User: The target is the ribosomal protein S18 acetylase RimI-like enzyme from Pseudoteredinibacter: MPNRKVHECHLDELNEAHWSLMLMADPDREVISNYLPDCRIFSVNTNGSPIALALLLGAESAYGKKLALSEGEAELINIAVILEQQGKGLAKQLIQHCIEVGRQDGLRSLWIGTGNSSLSQLALYQKMGFRLHHIVPDYFSEYPETIIENGIECLDMLRLQLRFECEVSDVRTEN

The starting antibody Fv, numbered sequentially along each chain, is: VH: EVQLVESGGGLVQPGKSLKLSCEASGFTFSRYAMHWVRQAPGRGLESVAYIRYDGGIKKYADAVKGRFTVSRDNAKNLLFLQMNILKSEDTAMYYCARLLSPDDYWGQGTMVTVSS VL: DIQMTQSPSSLPASLGDRVTINCQASQDLLDALNWYQQKPGKAPKLLIYYVDYLADGVPSRFSGSGSGRDSSFTISSLESEDIGSYYCQQSLQLLFTFGPGTKLEIK

Reply: Every effect comes from comparing predicted interfaces, so structures and outcomes alike are computed rather than measured.

User: With H: and L: marking the antibody's heavy and light chains, and target residues unprefixed, is the L:L94H mutant a stronger binder than the starting design?

Reply: No, it is predicted to be far weaker. L:L94, in CDR-L3, only grazes R103 and Q104, yet with histidine the antibody cannot be placed reliably. Such light contacts don't explain so large a loss.

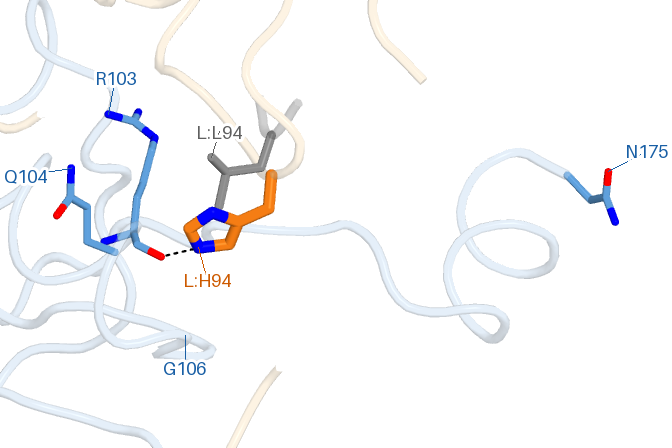
L:L94H is shown near R103, Q104 and G106, with the old side chain gray, the new one orange and target residues blue. Dashes in these pictures mark polar contacts in a single prediction; the text counts only contacts that most of the models share.

User: How does L:F96Y change affinity for the target?

Reply: It is predicted to raise it. In CDR-L3, L:F96 rests against Q104, whereas tyrosine hydrogen-bonds to both E100 and Q104. The added hydroxyl probably satisfies these polar neighbours while the ring still fills the space. This mutant becomes the working design.

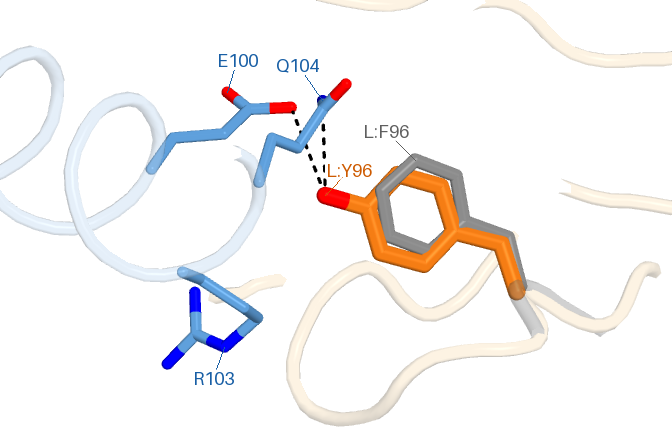
L:F96Y is shown with E100, R103 and Q104.

User: What's L:Y53N likely to do to binding?

Reply: It is expected to diminish it. L:Y53, in CDR-L2, lies against Q93 and hydrogen-bonds to the G89 backbone. Asparagine seems too short to do either, and merely brushes R4 and Q96.

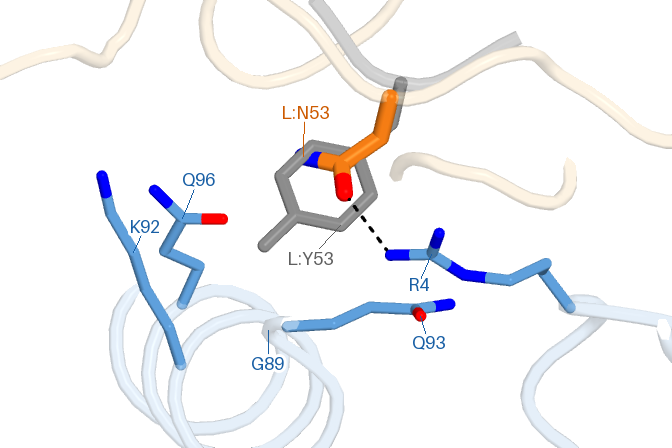
L:Y53N is shown with R4, G89, Q93 and Q96.

User: If you tried H:K58R with H:L100F, what outcome would you anticipate?

Reply: A large decline in predicted binding. H:K58, in CDR-H2, has no lasting target contact, while H:L100, in CDR-H3, nestles against H97, E100 and V101. The mutant has no dependable bound arrangement. A rigid ring may crowd that helix surface, but the two changes aren't tested separately.

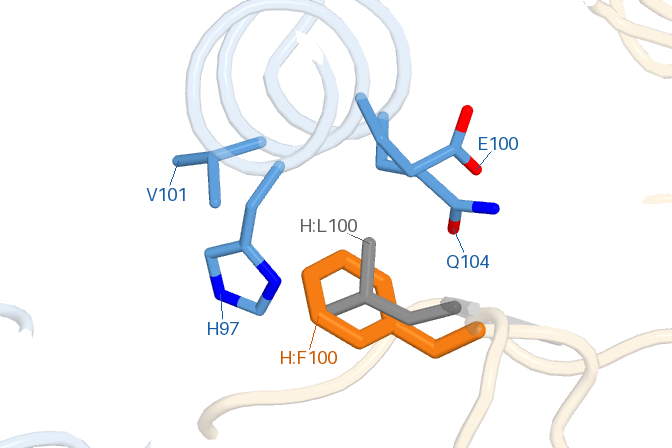
H:L100F is shown with H97, E100, V101 and Q104.

User: Is binding enhanced by L:Y50N?

Reply: No, modelled binding is diminished. This CDR-L2 tyrosine covers Q96 and H97 and hydrogen-bonds to E100 and the Q96 backbone. Asparagine touches and bonds to Q96 alone. New hydrogen bonds from H:R31 to H10 and H:S101 to E100 apparently cannot replace the ring's reach along the helix.

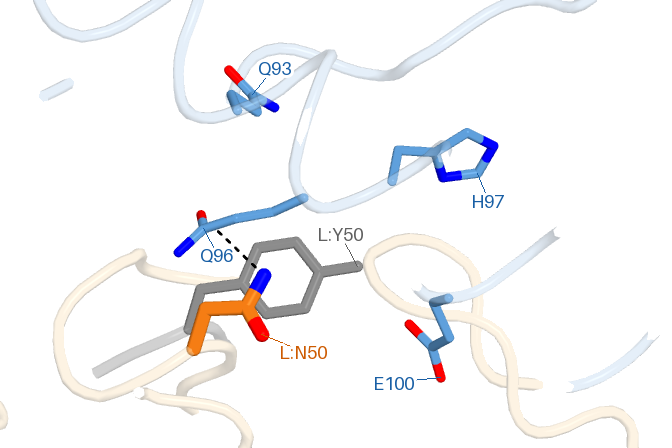
L:Y50N is shown with Q96, H97 and E100.

User: What's the likely effect of H:P102G with L:L92F?

Reply: A predicted gain in binding. In CDR-H3, proline's contact with V6 gives way to glycine's faint touch on K5. In CDR-L3, phenylalanine keeps leucine's backbone hydrogen bond to R103. Nearby, H:S101 trades its backbone bond to H97 for a hydrogen bond to E100, and H:Y105 gains one to K5. Glycine may let the loop resettle, though neither change can be credited alone. Both join the working design.

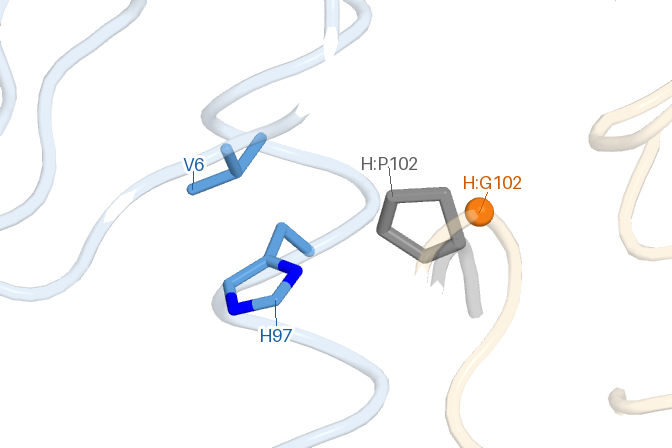
H:P102G is shown with V6 and H97.

User: Is the H:R52Q mutant a stronger binder than the working design?

Reply: No, it is computed to be weaker. At this CDR-H2 position, both residues lean on D105 and hydrogen-bond to its backbone, so the contacts don't explain the drop. Losing a positive charge beside the aspartate may matter.

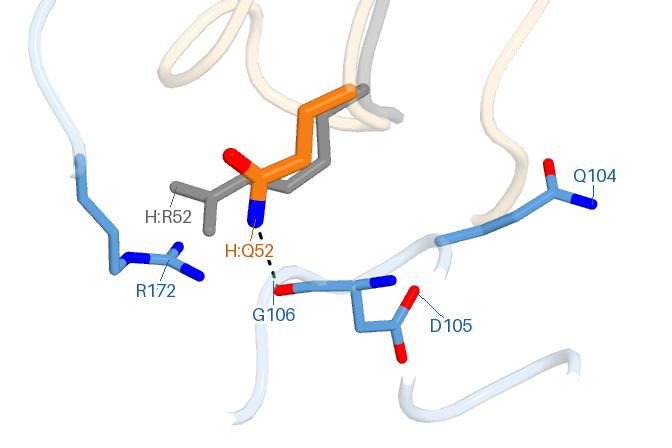
H:R52Q is shown with Q104, D105 and G106.

User: How does H:Y105F change affinity?

Reply: It leaves predicted affinity about the same. Without its hydroxyl, this CDR-H3 residue loses a hydrogen bond to K5 and only skims it, which suggests the bond is worth little. The working design keeps tyrosine.

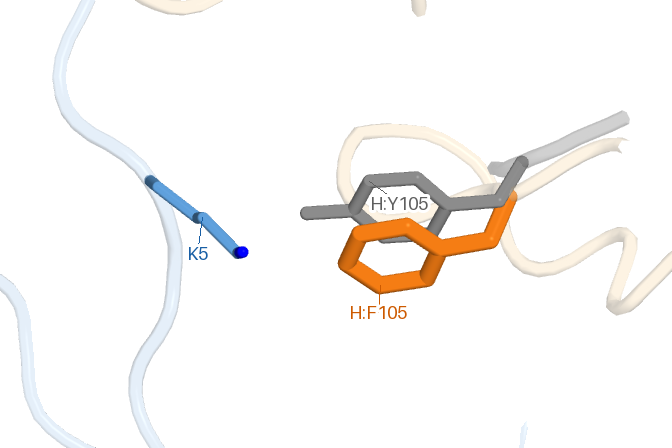
H:Y105F is shown with K5.

User: What's L:L94E likely to do to binding?

Reply: It is predicted to diminish it greatly. L:L94 now sits against both R103 and Q104. Glutamate keeps only R103, forming a salt bridge, and L:Y96 also bonds to R103, but H:H35 loses its hydrogen bond to Q104. Since histidine also fares badly here, the site probably needs a nonpolar side chain.

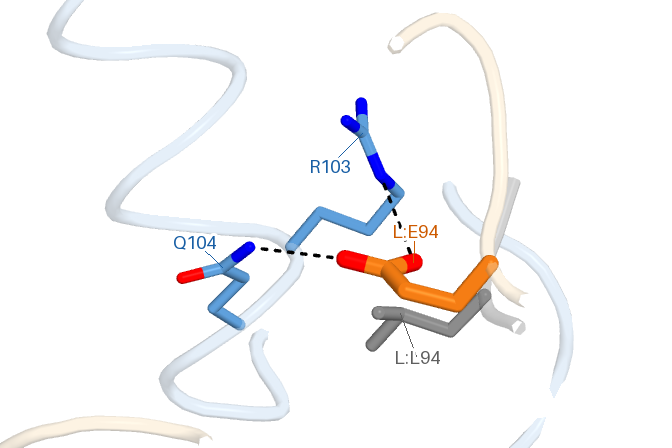
L:L94E is shown with R103 and Q104.

User: If you tried H:S101K, what would you anticipate?

Reply: A steep decline in computed binding. This CDR-H3 serine hydrogen-bonds to E100 through both backbone and side chain. With lysine, no trustworthy complex emerges. Its charge should suit E100, so its length is the likelier problem.

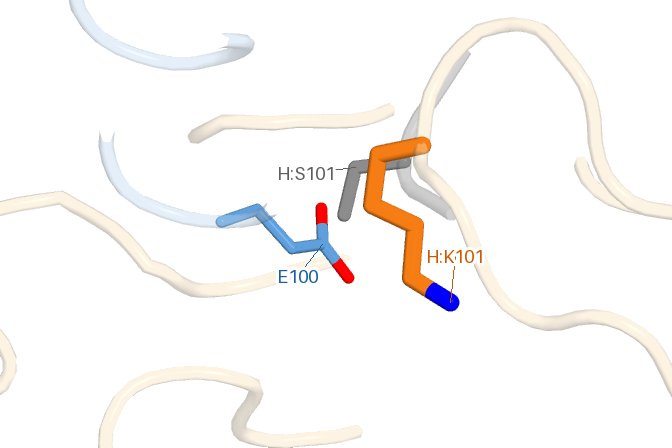
H:S101K is shown with E100.

User: Is binding enhanced by L:L30I?

Reply: No, it is essentially unaltered in the predictions. In CDR-L1, leucine's backbone hydrogen bond to Q96 is replaced by isoleucine's packing against M128 and G129, seemingly an even trade. Leucine stays.

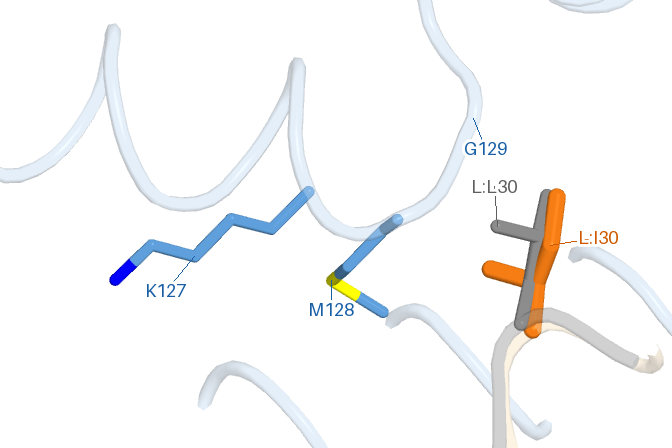
L:L30I is shown with K127, M128 and G129.

User: What's the likely effect of L:L30Y with L:Y50H?

Reply: A predicted loss in binding. L:Y30 also swaps the Q96 bond for contact with M128 and G129. L:H50 still touches Q96 and bonds to E100, but its Q96 bond moves from backbone to side chain, while H:S101 gains contact with H97. Given the L:Y50N result, the smaller ring is a plausible cause, though L:L30Y may contribute.

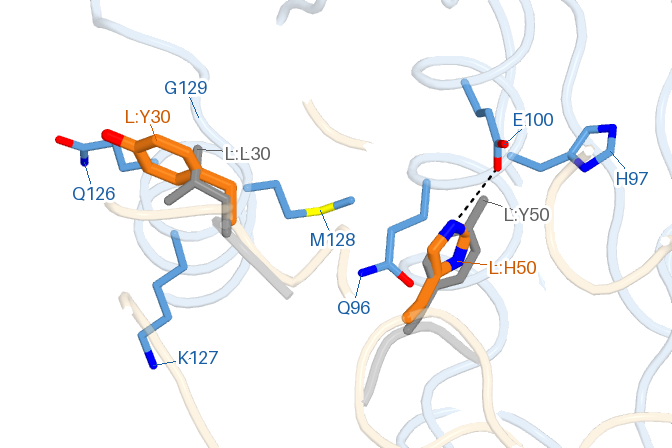
L:Y50H and L:L30Y are shown with Q96, E100, M128 and G129.

User: Is the H:A33N mutant a stronger binder than the working design?

Reply: No, it is expected to be weaker. H:A33, in CDR-H1, fits against Q104. Asparagine hydrogen-bonds to Q104 and D105, but H:H35 loses its bond to Q104 and L:L94 its contact with R103. The polar group seems to disturb the existing arrangement around Q104.

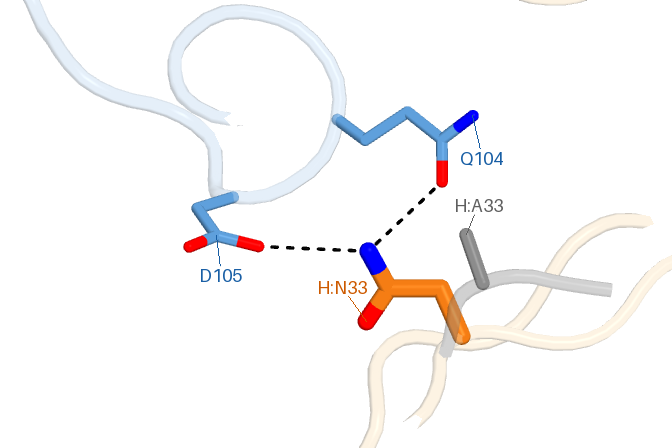
H:A33N is shown with Q104 and D105.

User: How does H:S101N change affinity?

Reply: It lowers modelled affinity. Asparagine lies against H97 and E100 and bonds to the Q96 backbone, but serine's hydrogen bonding to E100 disappears, as does that of L:Y50. As with lysine, a larger side chain appears to fit poorly here.

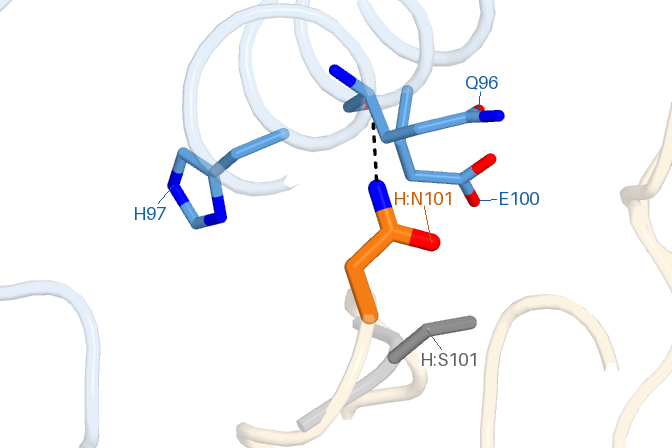
H:S101N is shown with Q96, H97 and E100.

User: What's H:L99R with L:Y50F likely to do to binding?

Reply: The pair is predicted to diminish it sharply. In CDR-H3, arginine retains leucine's backbone bond to Q104. L:F50 covers Q96, H97 and E100 but lacks tyrosine's hydrogen bonds. H:S101 switches a bond from E100 to H97, H:H35 loses its bond to Q104, and H:D103 stops packing against K5. Arginine's bulk and charge, the missing hydroxyl, or both could be responsible.

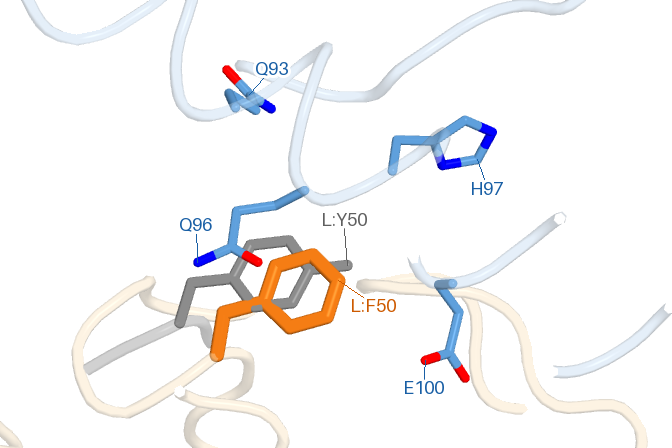
L:Y50F is shown with Q96, H97 and E100.

User: If you tried H:A33S with H:Y53K, what would you anticipate?

Reply: A large decline in predicted binding. Serine keeps alanine's contact with Q104 and adds a bond to its backbone. In CDR-H2, lysine replaces tyrosine's packing against D105 with a salt bridge, but brings positive charge near R40. Elsewhere, L:Y53 gains a bond to the Q93 backbone and H:R31 no longer sits close to R40, while the bonds from H:H35 to Q104 and the L:S91 backbone to R103 vanish. Repulsion and a disturbed Q104 site are both plausible, and this mutant cannot separate them.

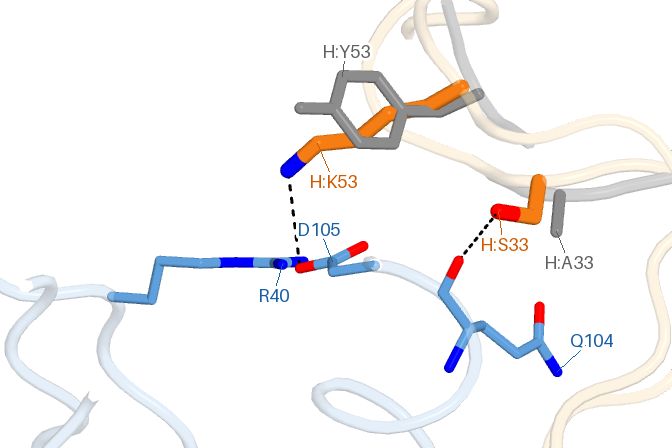
H:Y53K and H:A33S are shown with R40, Q104 and D105.

User: Which design is best overall?

Reply: The one carrying L:F96Y, H:P102G and L:L92F, which has a confidently modelled interface and is predicted to bind far better than the start: VH: EVQLVESGGGLVQPGKSLKLSCEASGFTFSRYAMHWVRQAPGRGLESVAYIRYDGGIKKYADAVKGRFTVSRDNAKNLLFLQMNILKSEDTAMYYCARLLSGDDYWGQGTMVTVSS VL: DIQMTQSPSSLPASLGDRVTINCQASQDLLDALNWYQQKPGKAPKLLIYYVDYLADGVPSRFSGSGSGRDSSFTISSLESEDIGSYYCQQSFQLLYTFGPGTKLEIK

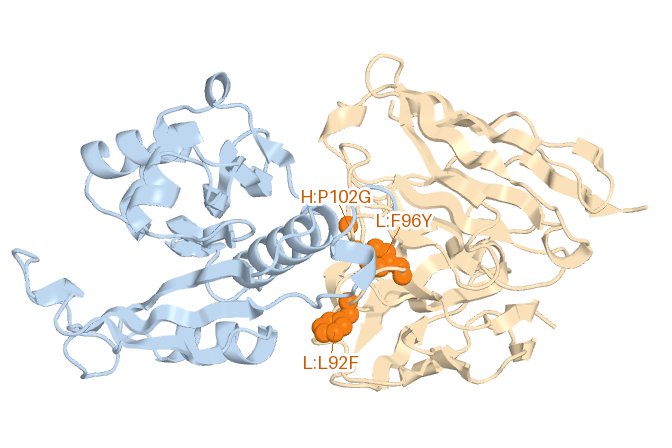
The final complex is shown with the target pale blue, the antibody pale orange and side chains that differ from the start as orange spheres.

User: What does this target want from a binder?

Reply: The predictions favor a close fit along the helical stretch from K92 to D105, centred on E100 and Q104. Around E100 they favor hydroxyls, from tyrosines at L:50 and L:96 and a small serine at H:101. Around Q104 they favor nonpolar H:A33 and L:L94, and an intact hydrogen bond from H:H35, since every mutant seen to lose it fares worse. At the flanks, they prefer the long aromatic L:Y53 reaching G89 and Q93, and the positive H:R52 beside D105.

Paired changes give less certain support for H:G102 with L:F92, and for keeping H:L99, H:L100 and H:Y53. L:L30 and H:Y105 tolerate conservative changes. The predictions argue against shortening the CDR-L2 tyrosines, enlarging H:S101, or adding a salt bridge or hydrogen bond at the expense of the network around Q104.